Interviewer: This site mixes greasy side chains with charged ones and exposed backbone, so a binder has to cover the former without leaving the polar groups short of partners. The target is an eRF1 domain-containing protein from flowering plants (Mesangiospermae), and the binder is a 94-residue minibinder.

Target sequence: MKLVRRDLVPNGPGGVNIVPEEDDDMWHAYNLISAGDTVKAATVRKVIREMGSGERKSDRVRLKLEIKVEGTDYDKEGSVLRIRGKNVLENEHVKIGQFHTLVIEPHRPFLLKKV

Starting binder: SRRFAEAFYDIFDILKRRGRIGLDEVYRLLRKYGYSEEEARAIVSFARDAASSGKGRLSPEDFGRWLKEIAEKVKIDREEFQLAILMYLVLKSQ

A model of the two together, with the target as the first chain:
């Protein structure tokens, strides 16, 4: 597991960038995250768009979500960590306060802010 | 808690400045933020035992299971457990 502190704002607590590298690192991450923390991660979402011809196509859009953690779930068999909470970072696809689940997989970085 | 968050982030500040951190430094850091001798020794001893206990052949997966088993047997504060996990992960990366 790679752990790197990031200074996000002057004189702020910052955060720790975490990169799980192996399956058991998901369990480690699960144990490091508590309710009330925030997690920021890049995710890929399907976005349906209408073509000029009227045809509909799905696109994969990469975006960053930041949530205030309400709960976590460790899926040992799938080697994933699901982090549930409300979005705290506005973007064109997700409003502030909207409930979301981040799925963290091996080799996918996330930013953890402890409280 | 404030002492927890300060200790948690200061470990990374030392790593950023020096590229490494030792258990003696962690002990002093914990004491600085108001952890008792007993608390600081428990956290550091747990990390030391994990790194040196003949577990050097264990995969990170097997070590993760071992940490979970210890946490279930020892009634420690959630924050103390998180500091111990952080210490293990830092020592493993060095």
């Amino acid at each position: 597991m790679k752990l790197v502190r990031r200074d996000l704002v002057p004189n702020g607590p910052g955060g720790v960038n975490i990169v799980p590298e192996e399956d058991d690192d998901m369990w480690h991450a699960y144990n490091l995250i508590s309710a009330g923390d925030t997690v920021k991660a890049a995710t890929v979402r399907k976005v349906i768009r209408e073509m000029g011809s009227g045809e509909r196509k799905s696109d994969r859009v990469r975006l960053k979500l930041e949530i205030k953690v309400e709960g976590t779930d460790y899926d040992k068999e799938g080697s994933v960590l699901r982090i549930r909470g409300k979005n705290v970072l506005e973007n064109e696809h997700v409003k502030i306060g909207q409930f979301h689940t981040l799925v963290i997989e091996p080799h996918r970085p996330f930013l953890l802010k402890k409280v | 808690s404030r002492r927890f968050a300060e200790a948690f982030y200061d470990i990374f500040d030392i790593l950023k400045r020096r590229g490494r951190i030792g258990l003696d430094e962690v002990y002093r850091l914990l004491r600085k933020y108001g952890y008792s001798e007993e608390e600081a020794r428990a956290i550091v001893s747990f990390a030391r035992d994990a790194a040196s206990s003949g577990k050097g052949r264990l995969s990170p997966e097997d070590f993760g299971r071992w940490l979970k088993e210890i946490a279930e047997k020892v009634k420690i504060d959630r924050e103390e457990f998180q500091l111990a996990i952080l210490m293990y992960l830092v020592l493993k990366s060095q």

How do the two meet?

Designer: The binder's helix 1 lies against the target's strand residues Leu3, Arg5 and Val16 and its loop residue Lys114. Helices 4 and 5 face a target helix carrying Trp27, His28, Asn31 and Leu32. All structures and outcomes here are computed, not measured, with each effect coming from a comparison of predicted interfaces.

Interviewer: What does L89R do to the starting design?

Designer: Predicted binding is sharply reduced. The binder's Leu89, on helix 5, rests against the target's Met1 and His28, and with arginine the model cannot place the binder reliably. A long, charged side chain probably suits that spot less well than a compact hydrophobic one.

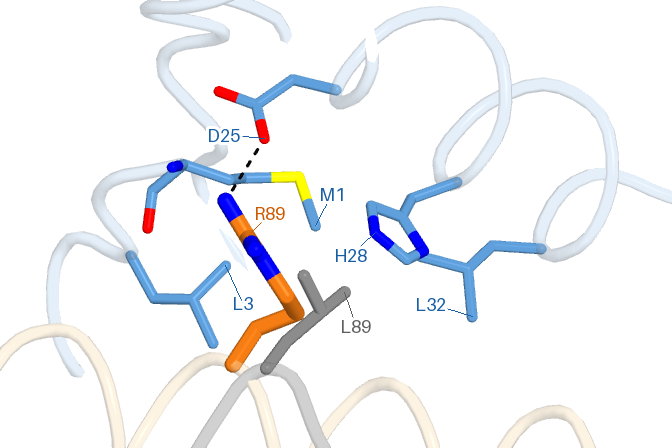
L89R beside target Met1, His28 and Leu32, with the old side chain gray, the new one orange and target residues blue. Each close-up shows one of several predicted models, with close polar atoms joined by dashes; the discussion ignores those that don't recur across predictions.

Interviewer: And Y9A, on helix 1?

Designer: That is predicted to be strongly deleterious. The binder's Tyr9 lies across target Arg5, Pro13, Gly15, Val16 and Lys114, and its hydroxyl hydrogen-bonds to the Lys114 backbone. Alanine removes both ring and hydroxyl, so this step cannot say which matters more. No dependable binding arrangement emerges.

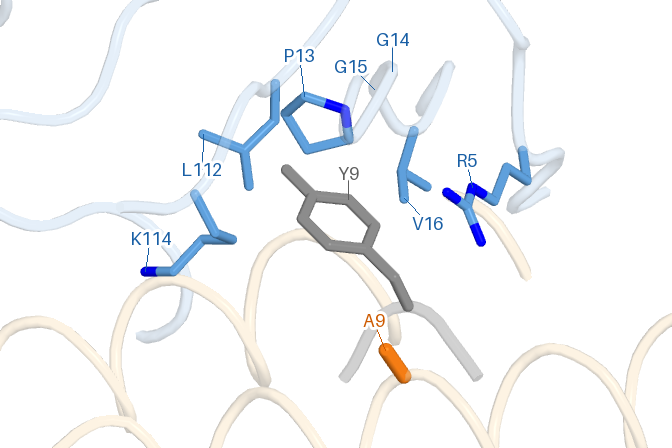
Y9A overlaid on the earlier design's pose, near target Arg5, Gly15, Val16 and Lys114.

Interviewer: What about R78P?

Designer: It underperforms by a wide margin in silico. The binder's Arg78 only grazes target Asn31, Ile33 and Ser34, yet the variant's placement becomes uncertain. Such light contacts hardly explain that. Proline lacks a backbone amide hydrogen and may distort helix 5, which carries other interface residues.

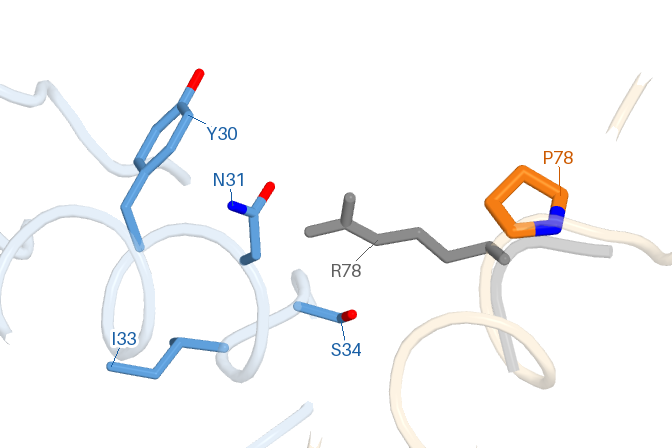
R78P with target Tyr30, Asn31, Ile33 and Ser34.

Interviewer: Farther along that helix, how does K92L fare?

Designer: Predicted binding is greatly reduced, and the complex has no trustworthy geometry. The binder's Lys92 just brushes target Asp25. A positive charge may be useful near that acidic residue, but the contact is too faint to account for the size of the loss.

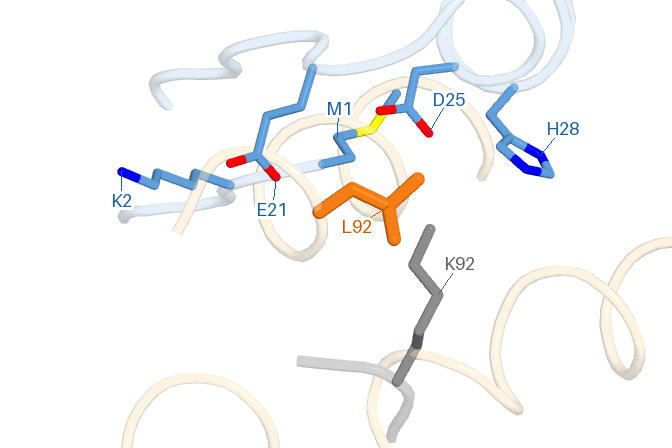
K92L overlaid on the earlier design's pose, near target Glu21, Asp25 and His28.

Interviewer: What happens with F12L?

Designer: Predicted binding is improved. On helix 1, the binder's Phe12 sits against target Leu3, Arg5 and Val16, and leucine keeps the latter two. Hydrogen bonds appear from binder Lys16 to the target's Arg5 backbone and from binder Gln82 to its Leu32 backbone, while binder Tyr9 lets go of Val16. The smaller hydrophobic side chain may let the helix settle more comfortably. This becomes the current lead.

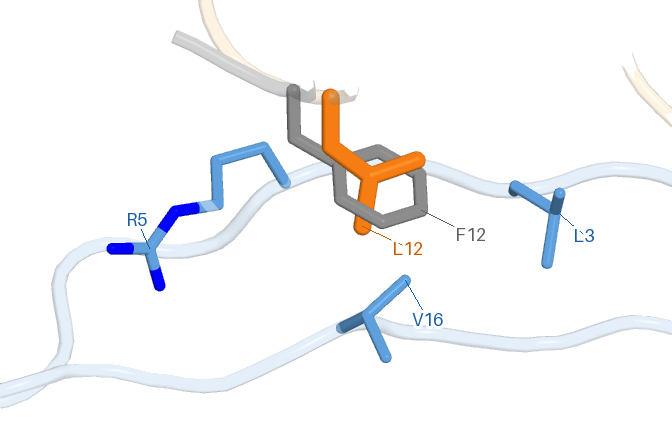
F12L with target Leu3, Arg5 and Val16.

Interviewer: On that lead, what is the effect of Y9F?

Designer: It is predicted to be highly deleterious. The binder's Tyr9 here contacts target Arg5 and Gly15 and still bonds to the Lys114 backbone. Phenylalanine keeps the ring and drops only the hydroxyl, yet the model no longer settles on a binding mode. That points to the hydrogen bond as an important anchor.

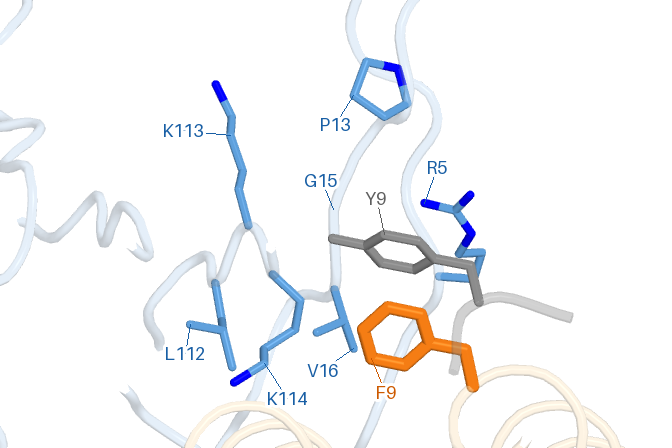
Y9F overlaid on the earlier design's pose, near target Arg5, Gly15 and Lys114.

Interviewer: How about L58Y, in a binder loop?

Designer: It outperforms the current lead in silico and is carried forward. The binder's Leu58 has no persistent contact with the target, and tyrosine only skims target His28. Elsewhere, binder Phe8 gains contact with target Val16. The benefit may be indirect, since the tyrosine's own contact explains little.

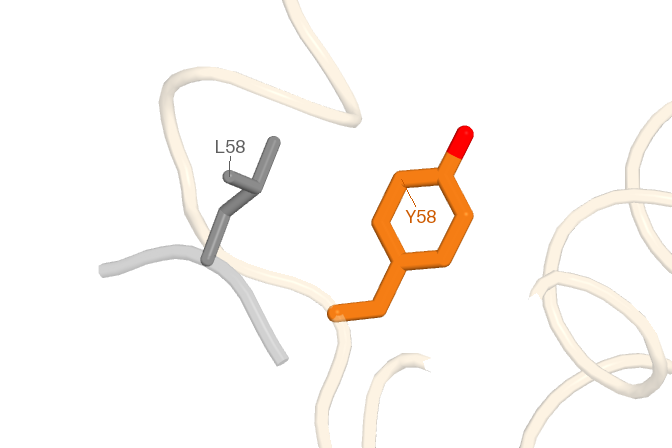
L58Y with the old binder overlaid on the new pose, and no target residue close enough to draw.

Interviewer: What comes of K16F+Q82K together?

Designer: Predicted binding is reduced. At binder position 16, phenylalanine trades the hydrogen bond to the target's Arg5 backbone for packing against Leu3, Val4, Arg5 and Val16. At position 82, on helix 5, lysine keeps glutamine's bonds to the target's Asn31 backbone and Ser34, but loses those to the Leu32 backbone and Lys114.

Binder Tyr9, Leu12 and Asp13 also stop packing against Arg5. New bonds from binder Pro60 to target Trp27 and binder Glu79 to target Ser34 evidently do not compensate. Neither mutation can be blamed alone.

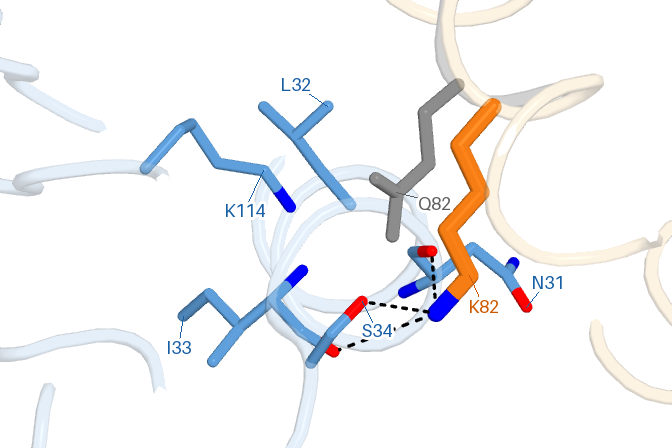
Q82K with target Asn31, Leu32, Ser34 and Lys114.

Interviewer: And I85S, also on helix 5?

Designer: The variant underperforms in silico. The binder's Ile85 nestles against target Asn31 and Leu32, whereas serine hydrogen-bonds to His28 and Asn31 and leaves Leu32. Binder Phe4 and Phe8 pick up Leu32, but Gln82 loses its packing there and its bond to target Lys114. Added hydrogen bonds seem a poor exchange for hydrophobic bulk at this position.

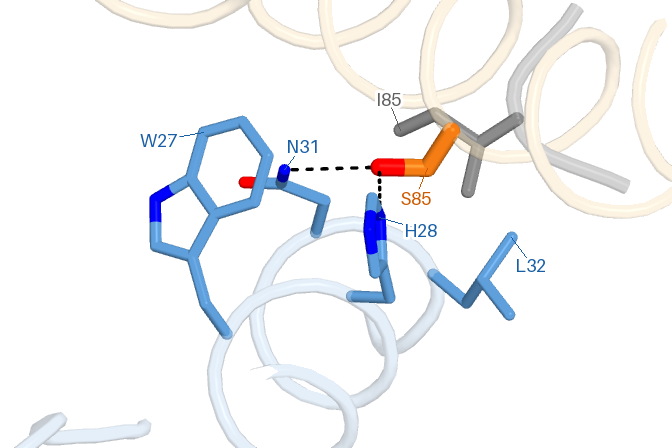
I85S with target Trp27, His28, Asn31 and Leu32.

Interviewer: What does Q82L do?

Designer: Predicted binding is severely reduced, with no reliable docking. The binder's Gln82 bonds to the backbone of target Asn31 and Leu32, as well as to Ser34 and Lys114. Leucine is similar in size but can neither donate nor accept a side-chain hydrogen bond, so it probably leaves those groups unpartnered.

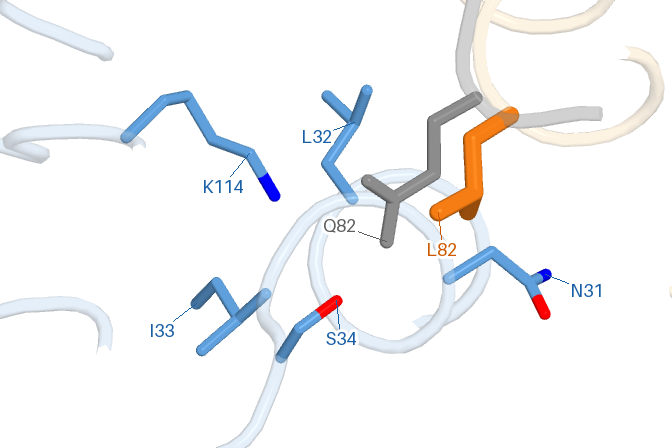
Q82L with target Asn31, Leu32, Ser34 and Lys114.

Interviewer: Back on helix 1, what about L12Q?

Designer: That mutation is predicted to be strongly deleterious. In the current lead, Leu12 covers target Leu3, Arg5 and Val16, and with glutamine the binder's position is left in doubt. A polar amide likely pays a price for shedding water against this largely hydrophobic surface.

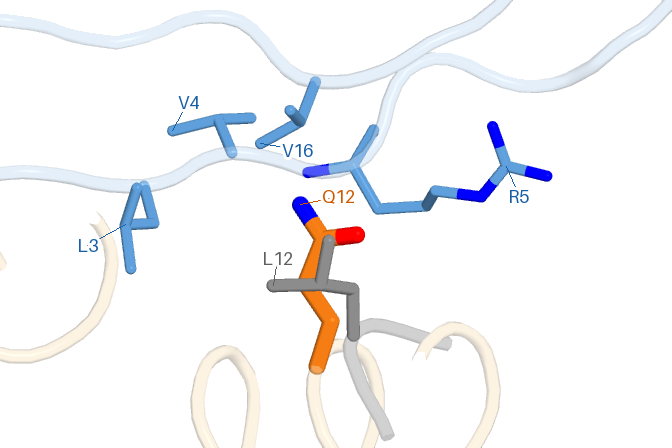
L12Q overlaid on the earlier design's pose, near target Leu3, Arg5 and Val16.

Interviewer: How does F8Y compare?

Designer: It underperforms the current lead in silico. Either ring at binder position 8 lies against target Val16 and Lys114. Some packing is gained elsewhere, including binder Leu89 against target Leu3, while binder Gln82 loses its bond to the target's Leu32 backbone. The added hydroxyl finds no hydrogen-bond partner on the target, which may be the cost, though the contacts do not settle it.

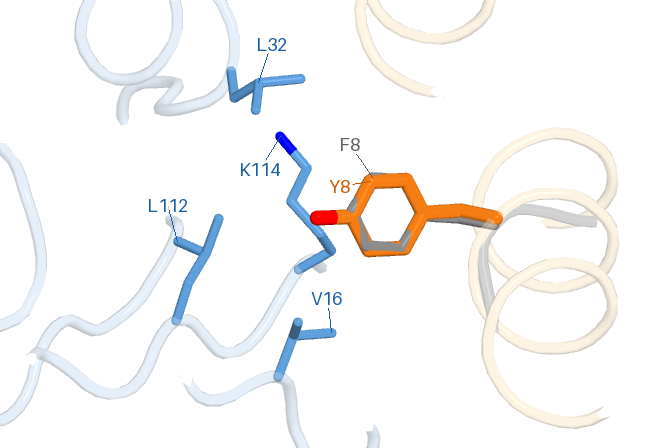
F8Y with target Val16, Leu32, Leu112 and Lys114.

Interviewer: And the neighboring pair F8I+Y9K?

Designer: Together they are predicted to be very deleterious. The binder's Ile8 holds neither of phenylalanine's contacts with target Val16 and Lys114. Its Lys9 merely brushes target Pro13, giving up tyrosine's packing and backbone bond. Binder Asp13 also stops packing against target Arg5, and binder Lys16 loses its bond there. Helix 1 appears to loosen without both rings, but their shares cannot be separated.

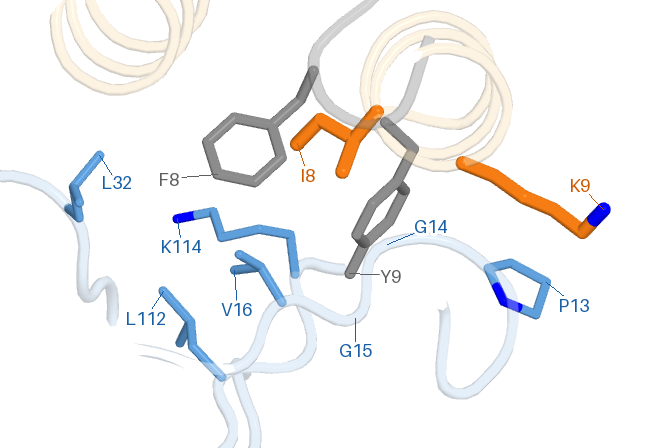
F8I+Y9K with target Pro13, Gly15, Val16 and Lys114.

Interviewer: What is the result of L12A+R57Y?

Designer: Predicted binding is greatly reduced. In place of leucine's broad contact, the binder's Ala12 scarcely reaches target Val16. In the binder loop, Arg57 has a salt bridge to target Asp24, while tyrosine makes no lasting contact. The salt bridge from binder Asp13 to target Arg5 disappears too. Lost hydrophobic filling and lost charge pairing could both contribute.

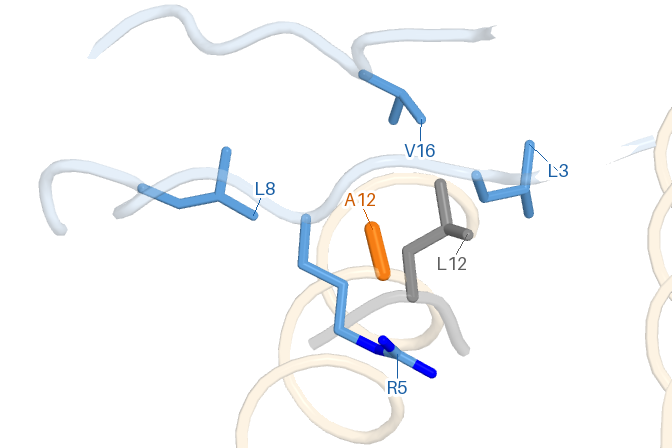
L12A with target Leu3, Arg5 and Val16.

Interviewer: What about G64E+E80V?

Designer: The pair is predicted to be beneficial and joins the current lead. On the binder's helix 4, Gly64 has no regular target contact, and glutamate only grazes target Trp27. Position 80, on helix 5, makes no steady contact before or after.

The differences lie elsewhere. Binder Ala5 now meets target Lys114 and Val115, Tyr9 regains target Val16, and Asp13 no longer sits near the like-charged target Asp7, although Gln82 loses its contacts with target Leu32. Replacing glycine might steady helix 4, but that is an inference, and neither mutation is isolated.

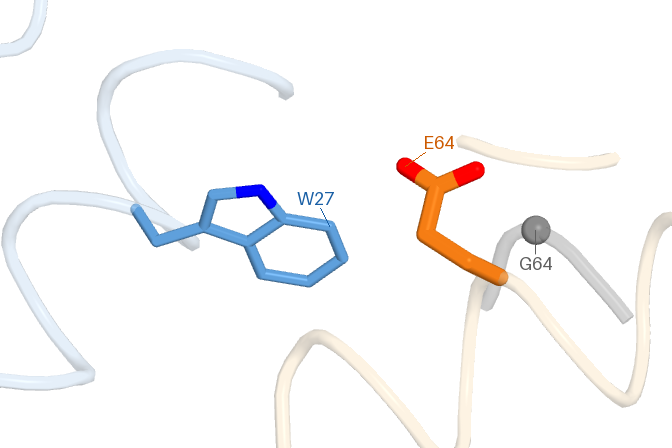
G64E with target Trp27.

Interviewer: From there, how does Y9E fare?

Designer: Predicted binding is reduced. Glutamate at binder position 9 forms a salt bridge with target Arg5, but gives up tyrosine's contacts with Gly15, Val16 and Lys114, including the backbone bond. Binder Asp13 meanwhile loses its own salt bridge to Arg5, so one charge pair just replaces another.

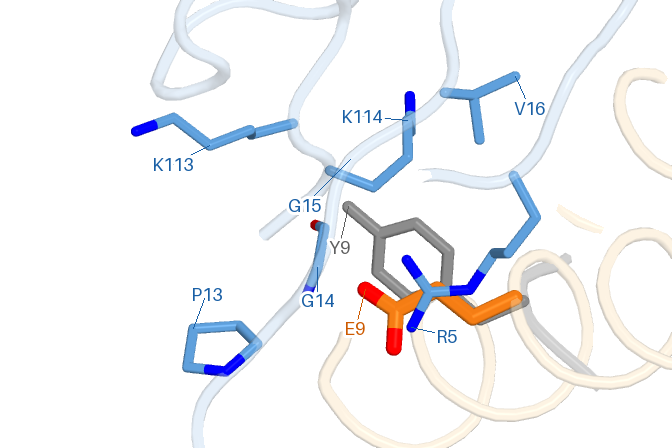
Y9E with target Arg5, Gly15, Val16 and Lys114.

Interviewer: And Y9W?

Designer: It underperforms in silico. The binder's tryptophan spreads over target Gly14, Gly15, Val16, Lys113 and Lys114, but lacks tyrosine's Arg5 contact and bond to the Lys114 backbone. Binder Ala5 also leaves target Val115. Every replacement at position 9 sacrifices the hydroxyl, which suggests it matters, though that does not explain why tryptophan and glutamate cost less than phenylalanine does on an earlier lead.

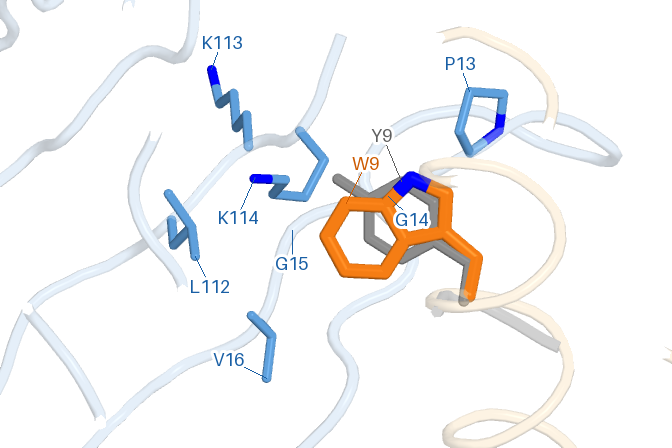
Y9W with target Gly14, Gly15, Val16, Lys113 and Lys114.

Interviewer: Which design comes out best overall?

Designer: The one carrying F12L+L58Y+G64E+E80V. Its predicted binding is greatly improved over the start, and its interface is modelled with confidence.

Final binder: SRRFAEAFYDILDILKRRGRIGLDEVYRLLRKYGYSEEEARAIVSFARDAASSGKGRYSPEDFERWLKEIAEKVKIDREVFQLAILMYLVLKSQ

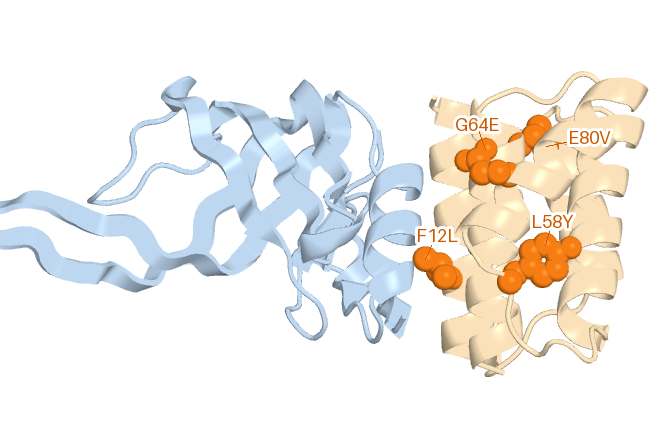
The whole final complex, with the target pale blue, the binder pale orange and side chains that differ from the start as orange spheres.

Interviewer: So what does this target want from a binder?

Designer: On the binder's helix 1, the predictions favor Tyr9 bonding to the target's Lys114 backbone, Phe8 against target Val16 and Lys114, and a medium-sized hydrophobic residue, Leu12, over target Leu3, Arg5 and Val16. Binder Asp13 and Lys16 complete the hold on Arg5, though neither is tested alone.

On helix 5, they favor a hydrogen-bonding Gln82 beside target Asn31 and Ser34, with hydrophobic Ile85 and Leu89 covering the surface from Leu32 to Met1. In the final model, binder Pro60, Phe63 and Phe81 gather around target Trp27, Arg78 bonds to the target's Asn31 backbone, and Arg57 and Lys92 pair with target Glu22. Tyr58 and the Glu64 and Val80 pair are favored too, for reasons the contacts leave open.

The predictions argue against replacing the binder's Tyr9, adding a hydroxyl at position 8, putting proline at 78, or putting leucine at 82 or 92. They also disfavor polar or charged side chains at 12, 85 and 89, where this target appears to want hydrophobic cover.